# Fitting an antibody to a greasy, charged site on a VOC family protein

How can one binder cover nonpolar side chains while satisfying the charges scattered among them? That is the problem posed by this site on a VOC family protein from Maritimibacter sp. Its strands and loops mix methionines, prolines, isoleucines and aromatic rings with several carboxylates and an arginine. Burying nonpolar surface generally pays, whereas burying a charge without a partner is costly.

Target sequence: MTTQPLVVWTELPVRDVASAAAFYDAVLGTKTTVDTSGPMPMANIGDMIDGVGCSLFEGTPGAATLAHFAVPALEAATERLTAAGGTVEGDAIEIPVGRFVYAADPDGNRIGLFEAKQAA

The binder is an antibody Fv with a heavy chain (HC) and a light chain (LC), each numbered sequentially.

Starting design: VH: EVQLVESGGGLVQPGGSLRLSCAASGFTFSDSDMHWVRQAPGKGLEWVAYILTFSGKTDYADSVKGRFTISADTSKNTAYLQMNSLRAEDTAVYYCSRLFPFHIGTRVFAYWGQGTLVTVSS VL: DIQMTQSPSSLSASVGDRVTITCRASQAIIDYLAWYQQKPGKAPKLLIYAADRLASGVPSRFSGSGSGTDFTLTISSLQPEDFATYYCQSYYSGYTFGQGTKVEIK

Structure prediction before any mutation:
């Protein structure tokens, strides 16, 4: 059995991405680039682009961290999620390393389900 | 600084063809979800097409499917819209834009070019 | 496809007025809604994303609210540069724009 991480990415809402990036760099000893090419500043702590990382985005301070859970097959996982009382929120989003969907559990916690791109 | 510059618009007869270009800078073009959105004179905004530059996947509005082809050249940081079999109703200002693909909140059209006018008239 | 209906189609207002524009989705879209401002001859400009969040550089007199199917853009004190056409847009599924609301000077 492989020991793959259950949570493969997180999203953390902060008031100000540049300030938060500086804070986490000081705490973690990382160097983080703030990406301003989108509608809001975003950053991946330590400029991590794969593995288990954390994205900073502008959101409600103190709101819950959003966890992305690894799944081997996105459509099958979303079917099980819906059957178990969860809600799929919008379409799957494709990115270079795979694809994911946002969802809510029965308590209304926002989560992600992530299917990694298969190696060739 | 994000910049998007459309070009290639002009006057064309019905049934004709044009190719629009969108030169992009200020972001990683090879990881992008690039879009064309058009606006007919005095009308609202209509989404036209997208391309995922990292996979080549595309989709089109029903109004242009089969006549328009979106493509990208990552070595030139440029997206293209090949428009064939043009009709009078294709007359519009054509804008390119980018959706940031990572986060749902960034799947909005935050940056727009200035647009390029396509006029389809006899 | 998700249909977006804006109200009103147009309105006349004076500088300093509080202006409210509504947008209704044909199905629930949570908070996946954006608002754009467009002046004649110019590209649209993003104002609000995620229903209630201001894009960078947008004045605080603009605010958004709502979730589910009913959304509102408010300008608390209209300024001369705010006379424009405003569009809502769903990004829950697809890329659907409302038909626009023109705000004109009285």
């Amino acid at each position: 059995m492989t020991t793959q991480p259950l949570v493969v990415w997180t999203e953390l809402p902060v008031r100000d991405v540049a300030s938060a990036a500086a804070f986490y760099d000081a705490v973690l000893g990382t160097k983080t680039t703030v990406d301003t090419s989108g509608p809001m500043p975003m950053a991946n702590i330590g400029d991590m682009i794969d593995g288990v990382g954390c994205s900073l985005f502008e959101g409600t301070p103190g709101a819950a961290t959003l966890a992305h859970f690894a799944v081997p097959a996105l459509e099958a996982a979303t079917e099980r999620l819906t059957a178990a009382g969860g809600t799929v929120e919008g379409d799957a989003i494709e990115i270079p390393v795979g694809r994911f969907v946002y969802a809510a559990d029965p308590d209304g916690n926002r989560i992600g389900l992530f299917e990694a791109k298969q190696a060739a | 600084e994000v910049q998007l510059v459309e070009s290639g618009g002009g006057l064309v007869q019905p049934g004709g063809s044009l190719r629009l270009s969108c030169a992009a800078s200020g972001f990683t073009f090879s990881d992008s979800d690039m879009h064309w959105v058009r606006q007919a004179p005095g009308k609202g905004l209509e989404w036209v097409a997208y391309i995922l530059t990292f996979s080549g996947k595309t989709d089109y509005a029903d109004s242009v499917k089969g006549r328009f082809t979106i493509s990208a050249d990552t070595s030139k940081n440029t997206a293209y819209l090949q428009m064939n079999s043009l009709r009078a109703e294709d007359t519009a200002v054509y804008y390119c834009s980018r959706l940031f693909p990572f986060h749902i909140g960034t799947r909005v059209f935050a940056y727009w070019g200035q647009g390029t006018l396509v006029t389809v008239s006899s | 496809d998700i249909q977006m209906t804006q109200s009103p189609s147009s309105l006349s207002a004076s500088v300093g007025d509080r202006v409210t524009i509504t947008c209704r989705a044909s199905q629930a879209i949570i908070d996946y809604l954006a608002w754009y401002q467009q002046k004649p001859g110019k590209a649209p400009k993003l104002l609000i994303y995620a229903a209630d969040r201001l894009a960078s550089g947008v004045p605080s007199r603009f605010s958004g609210s709502g979730s589910g199917t009913d959304f509102t853009l408010t300008i608390s004190s209209l300024q001369p540069e705010d006379f424009a056409t405003y569009y809502c847009q769903s990004y829950y599924s697809g890329y659907t724009f409302g038909q626009g609301t023109k705000v004109e000077i009285k």

All structures and binding changes here are computed predictions, not measurements. Each mutant is compared with the parent sequence, meaning the best design up to that point.

## 1. LC A55K

What does a lysine do in CDR-L2? With LC A55K, the mutant ranks worse and is set aside.

The alanine only grazes target P39, while the lysine packs against it, and LC R53 gains a hydrogen bond to target T60. Added contact is evidently not enough. Proline offers no partner for a positive charge, which may explain the cost.

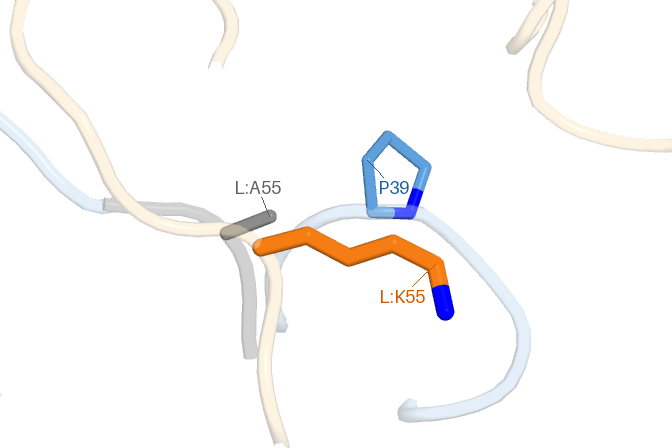
LC A55K beside target P39, with the old side chain gray, the new one orange and target residues blue. These views use one predicted model apiece and draw its polar contacts as dashes; a bond that most other predictions lack is treated as absent in the text.

## 2. HC F27N

Can asparagine replace a phenylalanine in CDR-H1? HC F27N ranks far worse and is dropped.

HC F27 has no consistent contact with the target, yet the mutant has no reliable binding pose, so contacts cannot explain the result. An aromatic ring here commonly supports the loop from within, and a small polar residue may remove that support.

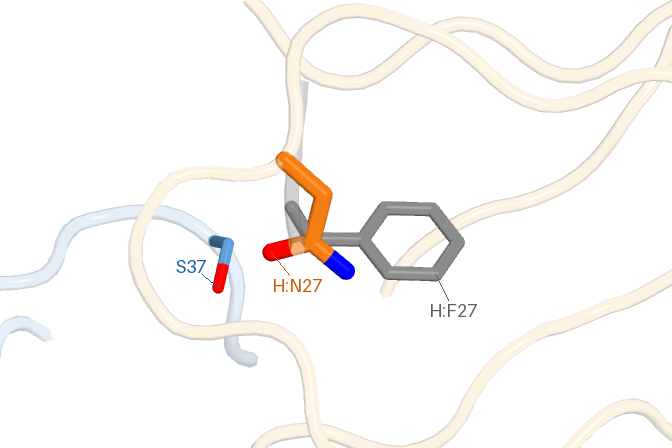
HC F27N near target S37, overlaid on the parent's pose.

## 3. HC R98H and LC S93H

What happens with a histidine in each CDR3? Together, HC R98H and LC S93H rank about level with the parent sequence, which stays.

HC R98 brushes target S37, whereas the histidine makes no lasting contact. LC H93 keeps the serine's hydrogen bond to target D91 and adds packing on G90 and D91. HC Y111 also gains a hydrogen bond to the target's S37 backbone. Both edits may be neutral, or their effects may cancel.

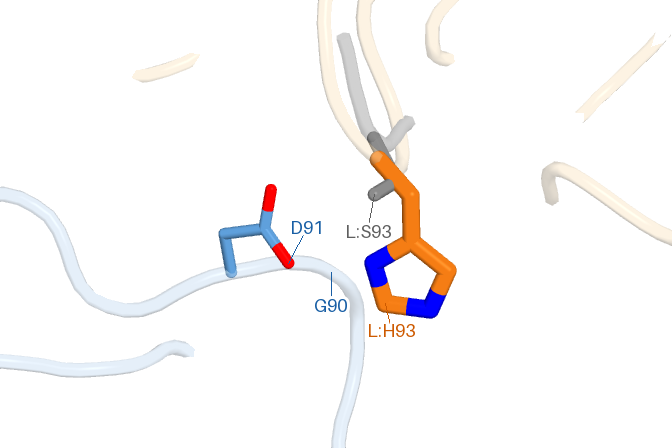
LC S93H with target G90 and D91.

## 4. LC A55N and LC S93F

How does a polar edit in CDR-L2 combine with an aromatic one in CDR-L3? LC A55N with LC S93F is predicted to destabilize the complex severely, and neither is kept.

No dependable pose emerges. Phenylalanine cannot make the serine's hydrogen bond to target D91, and asparagine puts a polar group where alanine skims target P39. Either could be responsible.

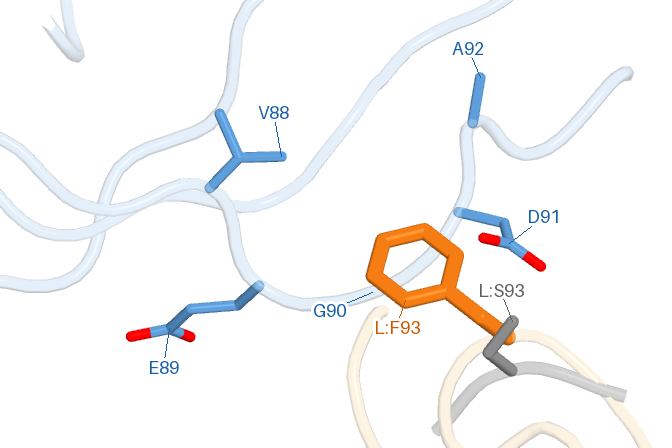
LC S93F overlaid on the parent's pose, with target V88 through A92.

## 5. HC F102G

What if glycine replaces a ring in CDR-H3? The HC F102G mutant ranks far below the parent sequence and is discarded.

The phenylalanine lies against target W9 and M42, both good nonpolar partners. With glycine, the complex cannot be placed with confidence. Lost packing and a more flexible loop are both plausible causes.

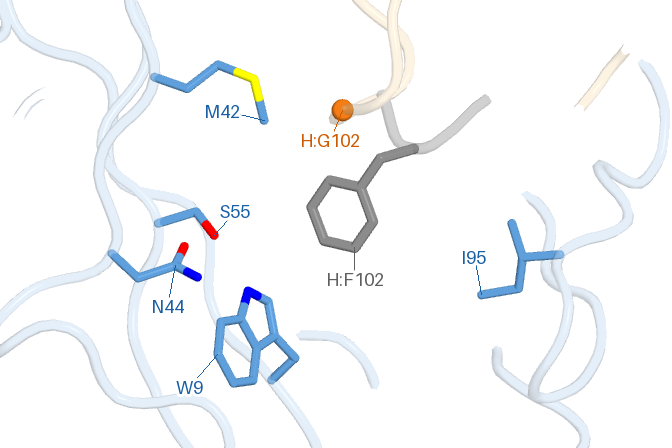
HC F102G with target W9, M42, N44, S55 and I95.

## 6. LC G94L

Does a leucine in CDR-L3 make a difference? LC G94L leaves predicted stability essentially unchanged, so the glycine stays.

Both residues make only glancing contact with target D91, although LC R53 picks up a hydrogen bond to target T60. The added side chain apparently finds little to bury.

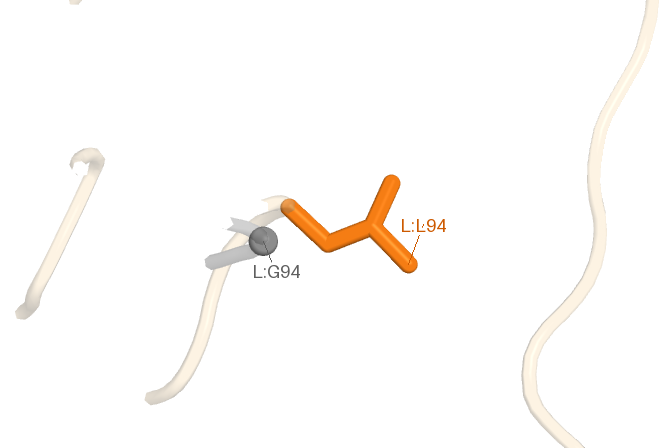
LC G94L, with no target residue close enough to be drawn.

## 7. HC D31S

Can serine stand in for aspartate in CDR-H1? A large destabilization is predicted for HC D31S, and the parent sequence remains.

The aspartate packs on target P96, and the mutant lacks a credible pose. That modest contact hardly explains so large an effect. The carboxylate might help organize the binder's own loops.

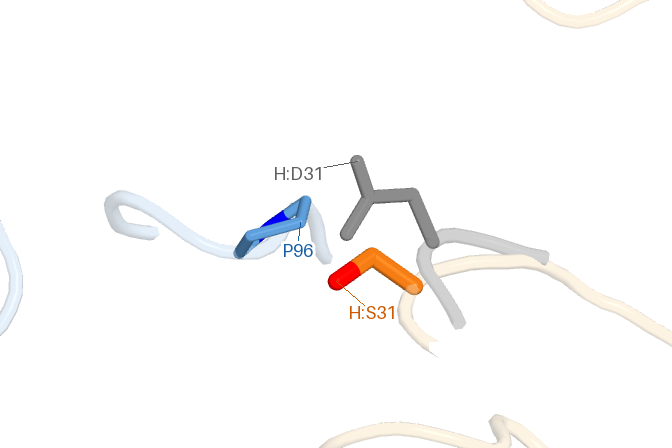
HC D31S beside target P96, overlaid on the parent's pose.

## 8. HC F54V and HC T106L

What follows from shrinking a CDR-H2 residue while enlarging one in CDR-H3? HC F54V with HC T106L ranks far worse, and both are left behind.

In the parent sequence, HC F54 spans target E94, I95 and P96, while HC T106 rests on target P39. The mutant's pose is uncertain. Valine may cover too little surface, or leucine may crowd its neighbors, and the pair cannot tell us which.

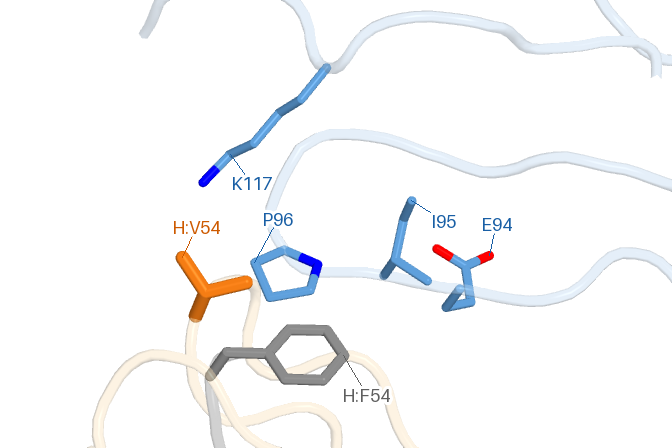
HC F54V with target E94, I95, P96 and K117.

## 9. HC P101Y

What does exchanging proline for tyrosine do to CDR-H3? HC P101Y is predicted to stabilize the complex, and this mutant becomes the parent sequence.

The proline only skims target I93, E94, I95 and F100, whereas the tyrosine packs on I93. Next door, HC F102 gains contact with target M40 and F57. Meanwhile, HC I104 stops packing on target Y102, and HC Y111 on target G38. The benefit probably reflects both the new ring and a loop that settles differently against nonpolar surface.

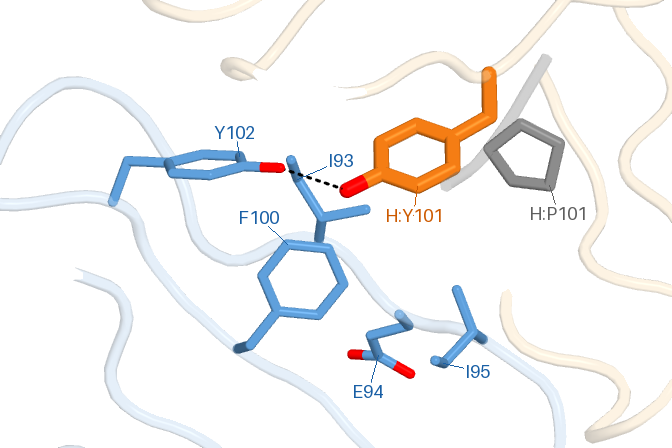
HC P101Y with target I93, E94, I95, F100 and Y102.

## 10. HC A110I

How does a larger side chain fare near the end of CDR-H3? HC A110I ranks worse, so alanine is retained.

Both residues pack on target P39, and the contacts show no clear cause. The branched isoleucine may be too bulky for a space that a methyl group already fills.

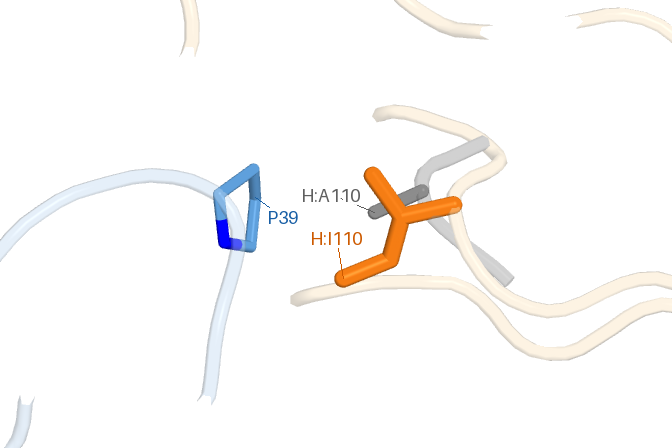
HC A110I beside target P39.

## 11. HC I104L

Does moving a side-chain branch in CDR-H3 matter? HC I104L ranks better and joins HC P101Y in the parent sequence.

The isoleucine packs on target F57, with its backbone hydrogen bonded to target E11, Y102 and R110. Leucine keeps the F57 contact and the Y102 bond, and packs on R110. LC Y32 gains a hydrogen bond to the target's E89 backbone, while LC S56 loses packing on target P39. Since these side chains are isomers, shape is the likely advantage, even with some backbone bonds gone.

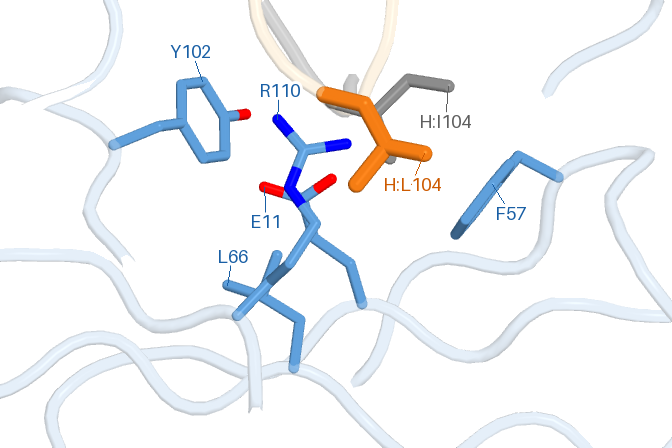
HC I104L with target E11, F57, L66, Y102 and R110.

## 12. HC H103P

What happens when proline replaces histidine in CDR-H3? HC H103P ranks about the same, and the parent sequence is unchanged.

Histidine hydrogen bonds to target E11 and packs on E11 and F57. Proline gives up that bond and packs on target M40 and F57. HC F102 trades target M40 for E11 and S55. Nonpolar contact and a stiffer backbone may offset the lost bond.

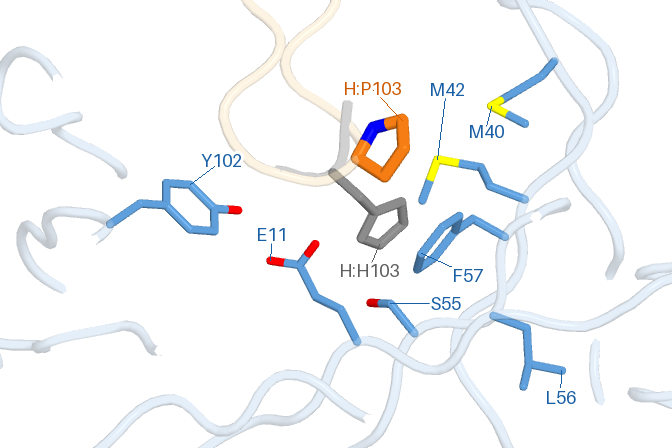
HC H103P with target E11, M40, M42, S55, L56, F57 and Y102.

## 13. LC Y49L

Can leucine do the job of a framework tyrosine? LC Y49L is predicted to destabilize the complex and is not adopted here.

Both side chains pack on target M40. LC S56 regains packing on target P39 but loses its hydrogen bond to that backbone. The bond from LC R53 to target T60 also goes, as does HC F54's packing on target E94. These scattered changes suggest that the Fv sits less favorably in this sequence context.

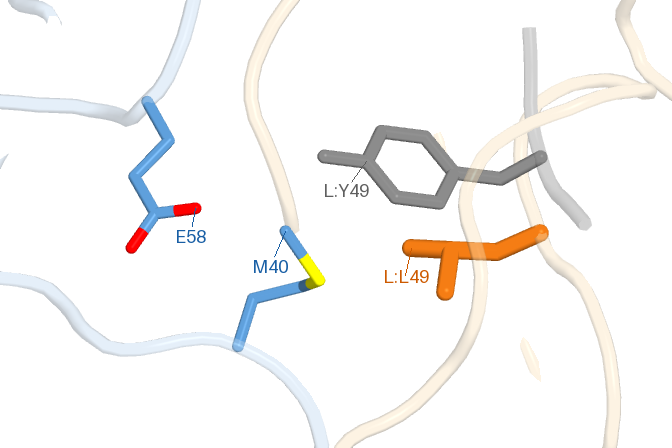
LC Y49L with target M40 and E58.

## 14. HC D31Y and LC S93H

What do new rings in CDR-H1 and CDR-L3 bring? HC D31Y with LC S93H ranks far worse, and neither goes forward.

The tyrosine still packs on target P96. This time LC H93 packs on target G90 without bonding to D91, and LC Y92 loses its backbone bond to that aspartate. Packing also disappears between HC K57 and target E94, and between HC F100 and target G38. The earlier HC D31S result casts suspicion on losing HC D31, but neither edit is isolated here.

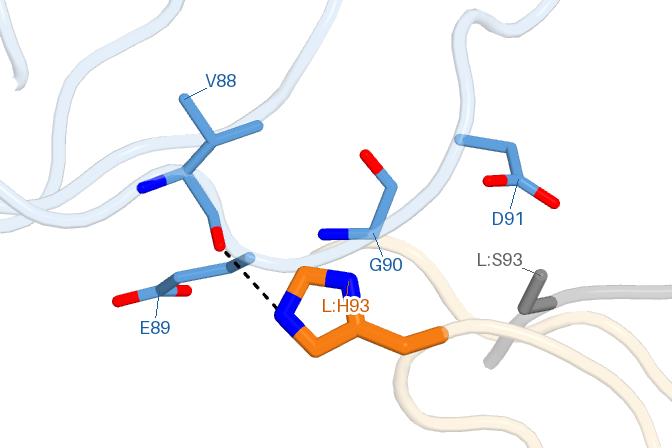
LC S93H with target V88, E89, G90 and D91.

## 15. HC H103P and LC Y49L

What happens when these two edits meet? HC H103P with LC Y49L is predicted to stabilize the complex, and both are kept.

Proline again forgoes the hydrogen bond to target E11, but now packs on E11, M42 and F57. LC L49 maintains the contact with target M40. HC L104 reaches target L66, LC S56 packs on target P39, and LC R53 exchanges target G59 and T60 for a hydrogen bond to the E58 backbone.

On the same parent sequence, one edit alone is neutral and the other unfavorable, so the gain belongs to the combination. Because they flank the target's methionine-bearing loop, they may jointly permit a better fit around it.

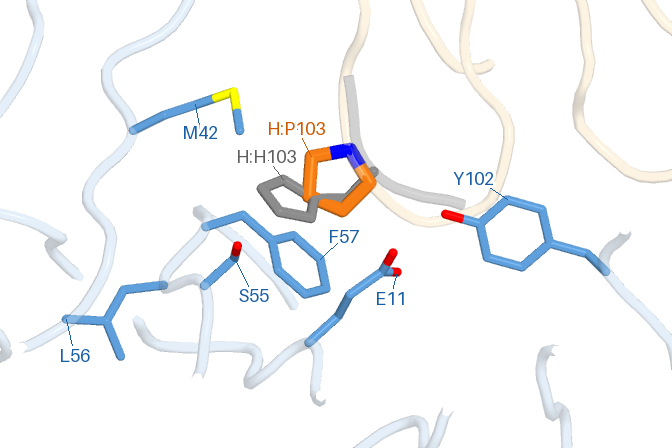
HC H103P with target E11, M42, S55, L56, F57 and Y102.

## What this target wants

The best design carries HC P101Y, HC H103P, HC I104L and LC Y49L. It ranks far better than the starting design, with a confidently predicted interface.

Final design: VH: EVQLVESGGGLVQPGGSLRLSCAASGFTFSDSDMHWVRQAPGKGLEWVAYILTFSGKTDYADSVKGRFTISADTSKNTAYLQMNSLRAEDTAVYYCSRLFYFPLGTRVFAYWGQGTLVTVSS VL: DIQMTQSPSSLSASVGDRVTITCRASQAIIDYLAWYQQKPGKAPKLLILAADRLASGVPSRFSGSGSGTDFTLTISSLQPEDFATYYCQSYYSGYTFGQGTKVEIK

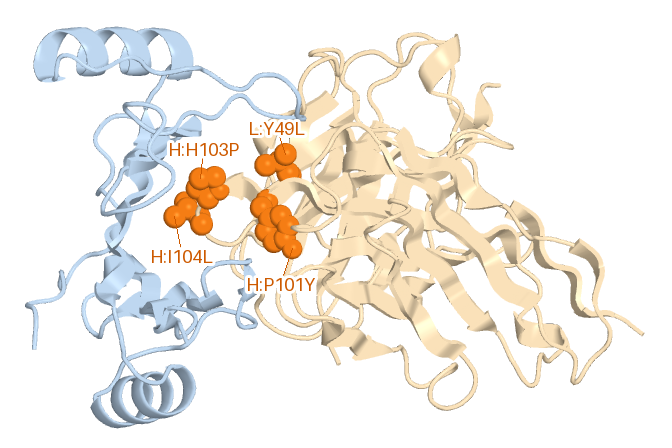
The final complex, with the target pale blue, the binder pale orange and side chains that differ from the start as orange spheres.

The predictions favor a largely nonpolar CDR-H3 at the center. Aromatic HC F100 and F102 cover target M40 and M42, HC Y101 meets target I93, and HC L104 fits against target F57, L66 and R110. Proline at HC 103 and leucine at LC 49 are favored as a pair.

Around this core, the modelled complex keeps the HC F54 ring across target E94 to P96 and gives charges polar partners. HC K57 forms a salt bridge with target E94, LC Y32 hydrogen bonds to target R110, and LC S93 does the same with target D91.

The predictions also favor small residues at LC 55 and HC 110, beside target P39, and retaining HC F27 and D31 despite their limited or absent target contact. They argue against stripping the ring from HC 102, adding bulk merely to gain contact, and dismissing an edit on its solo result.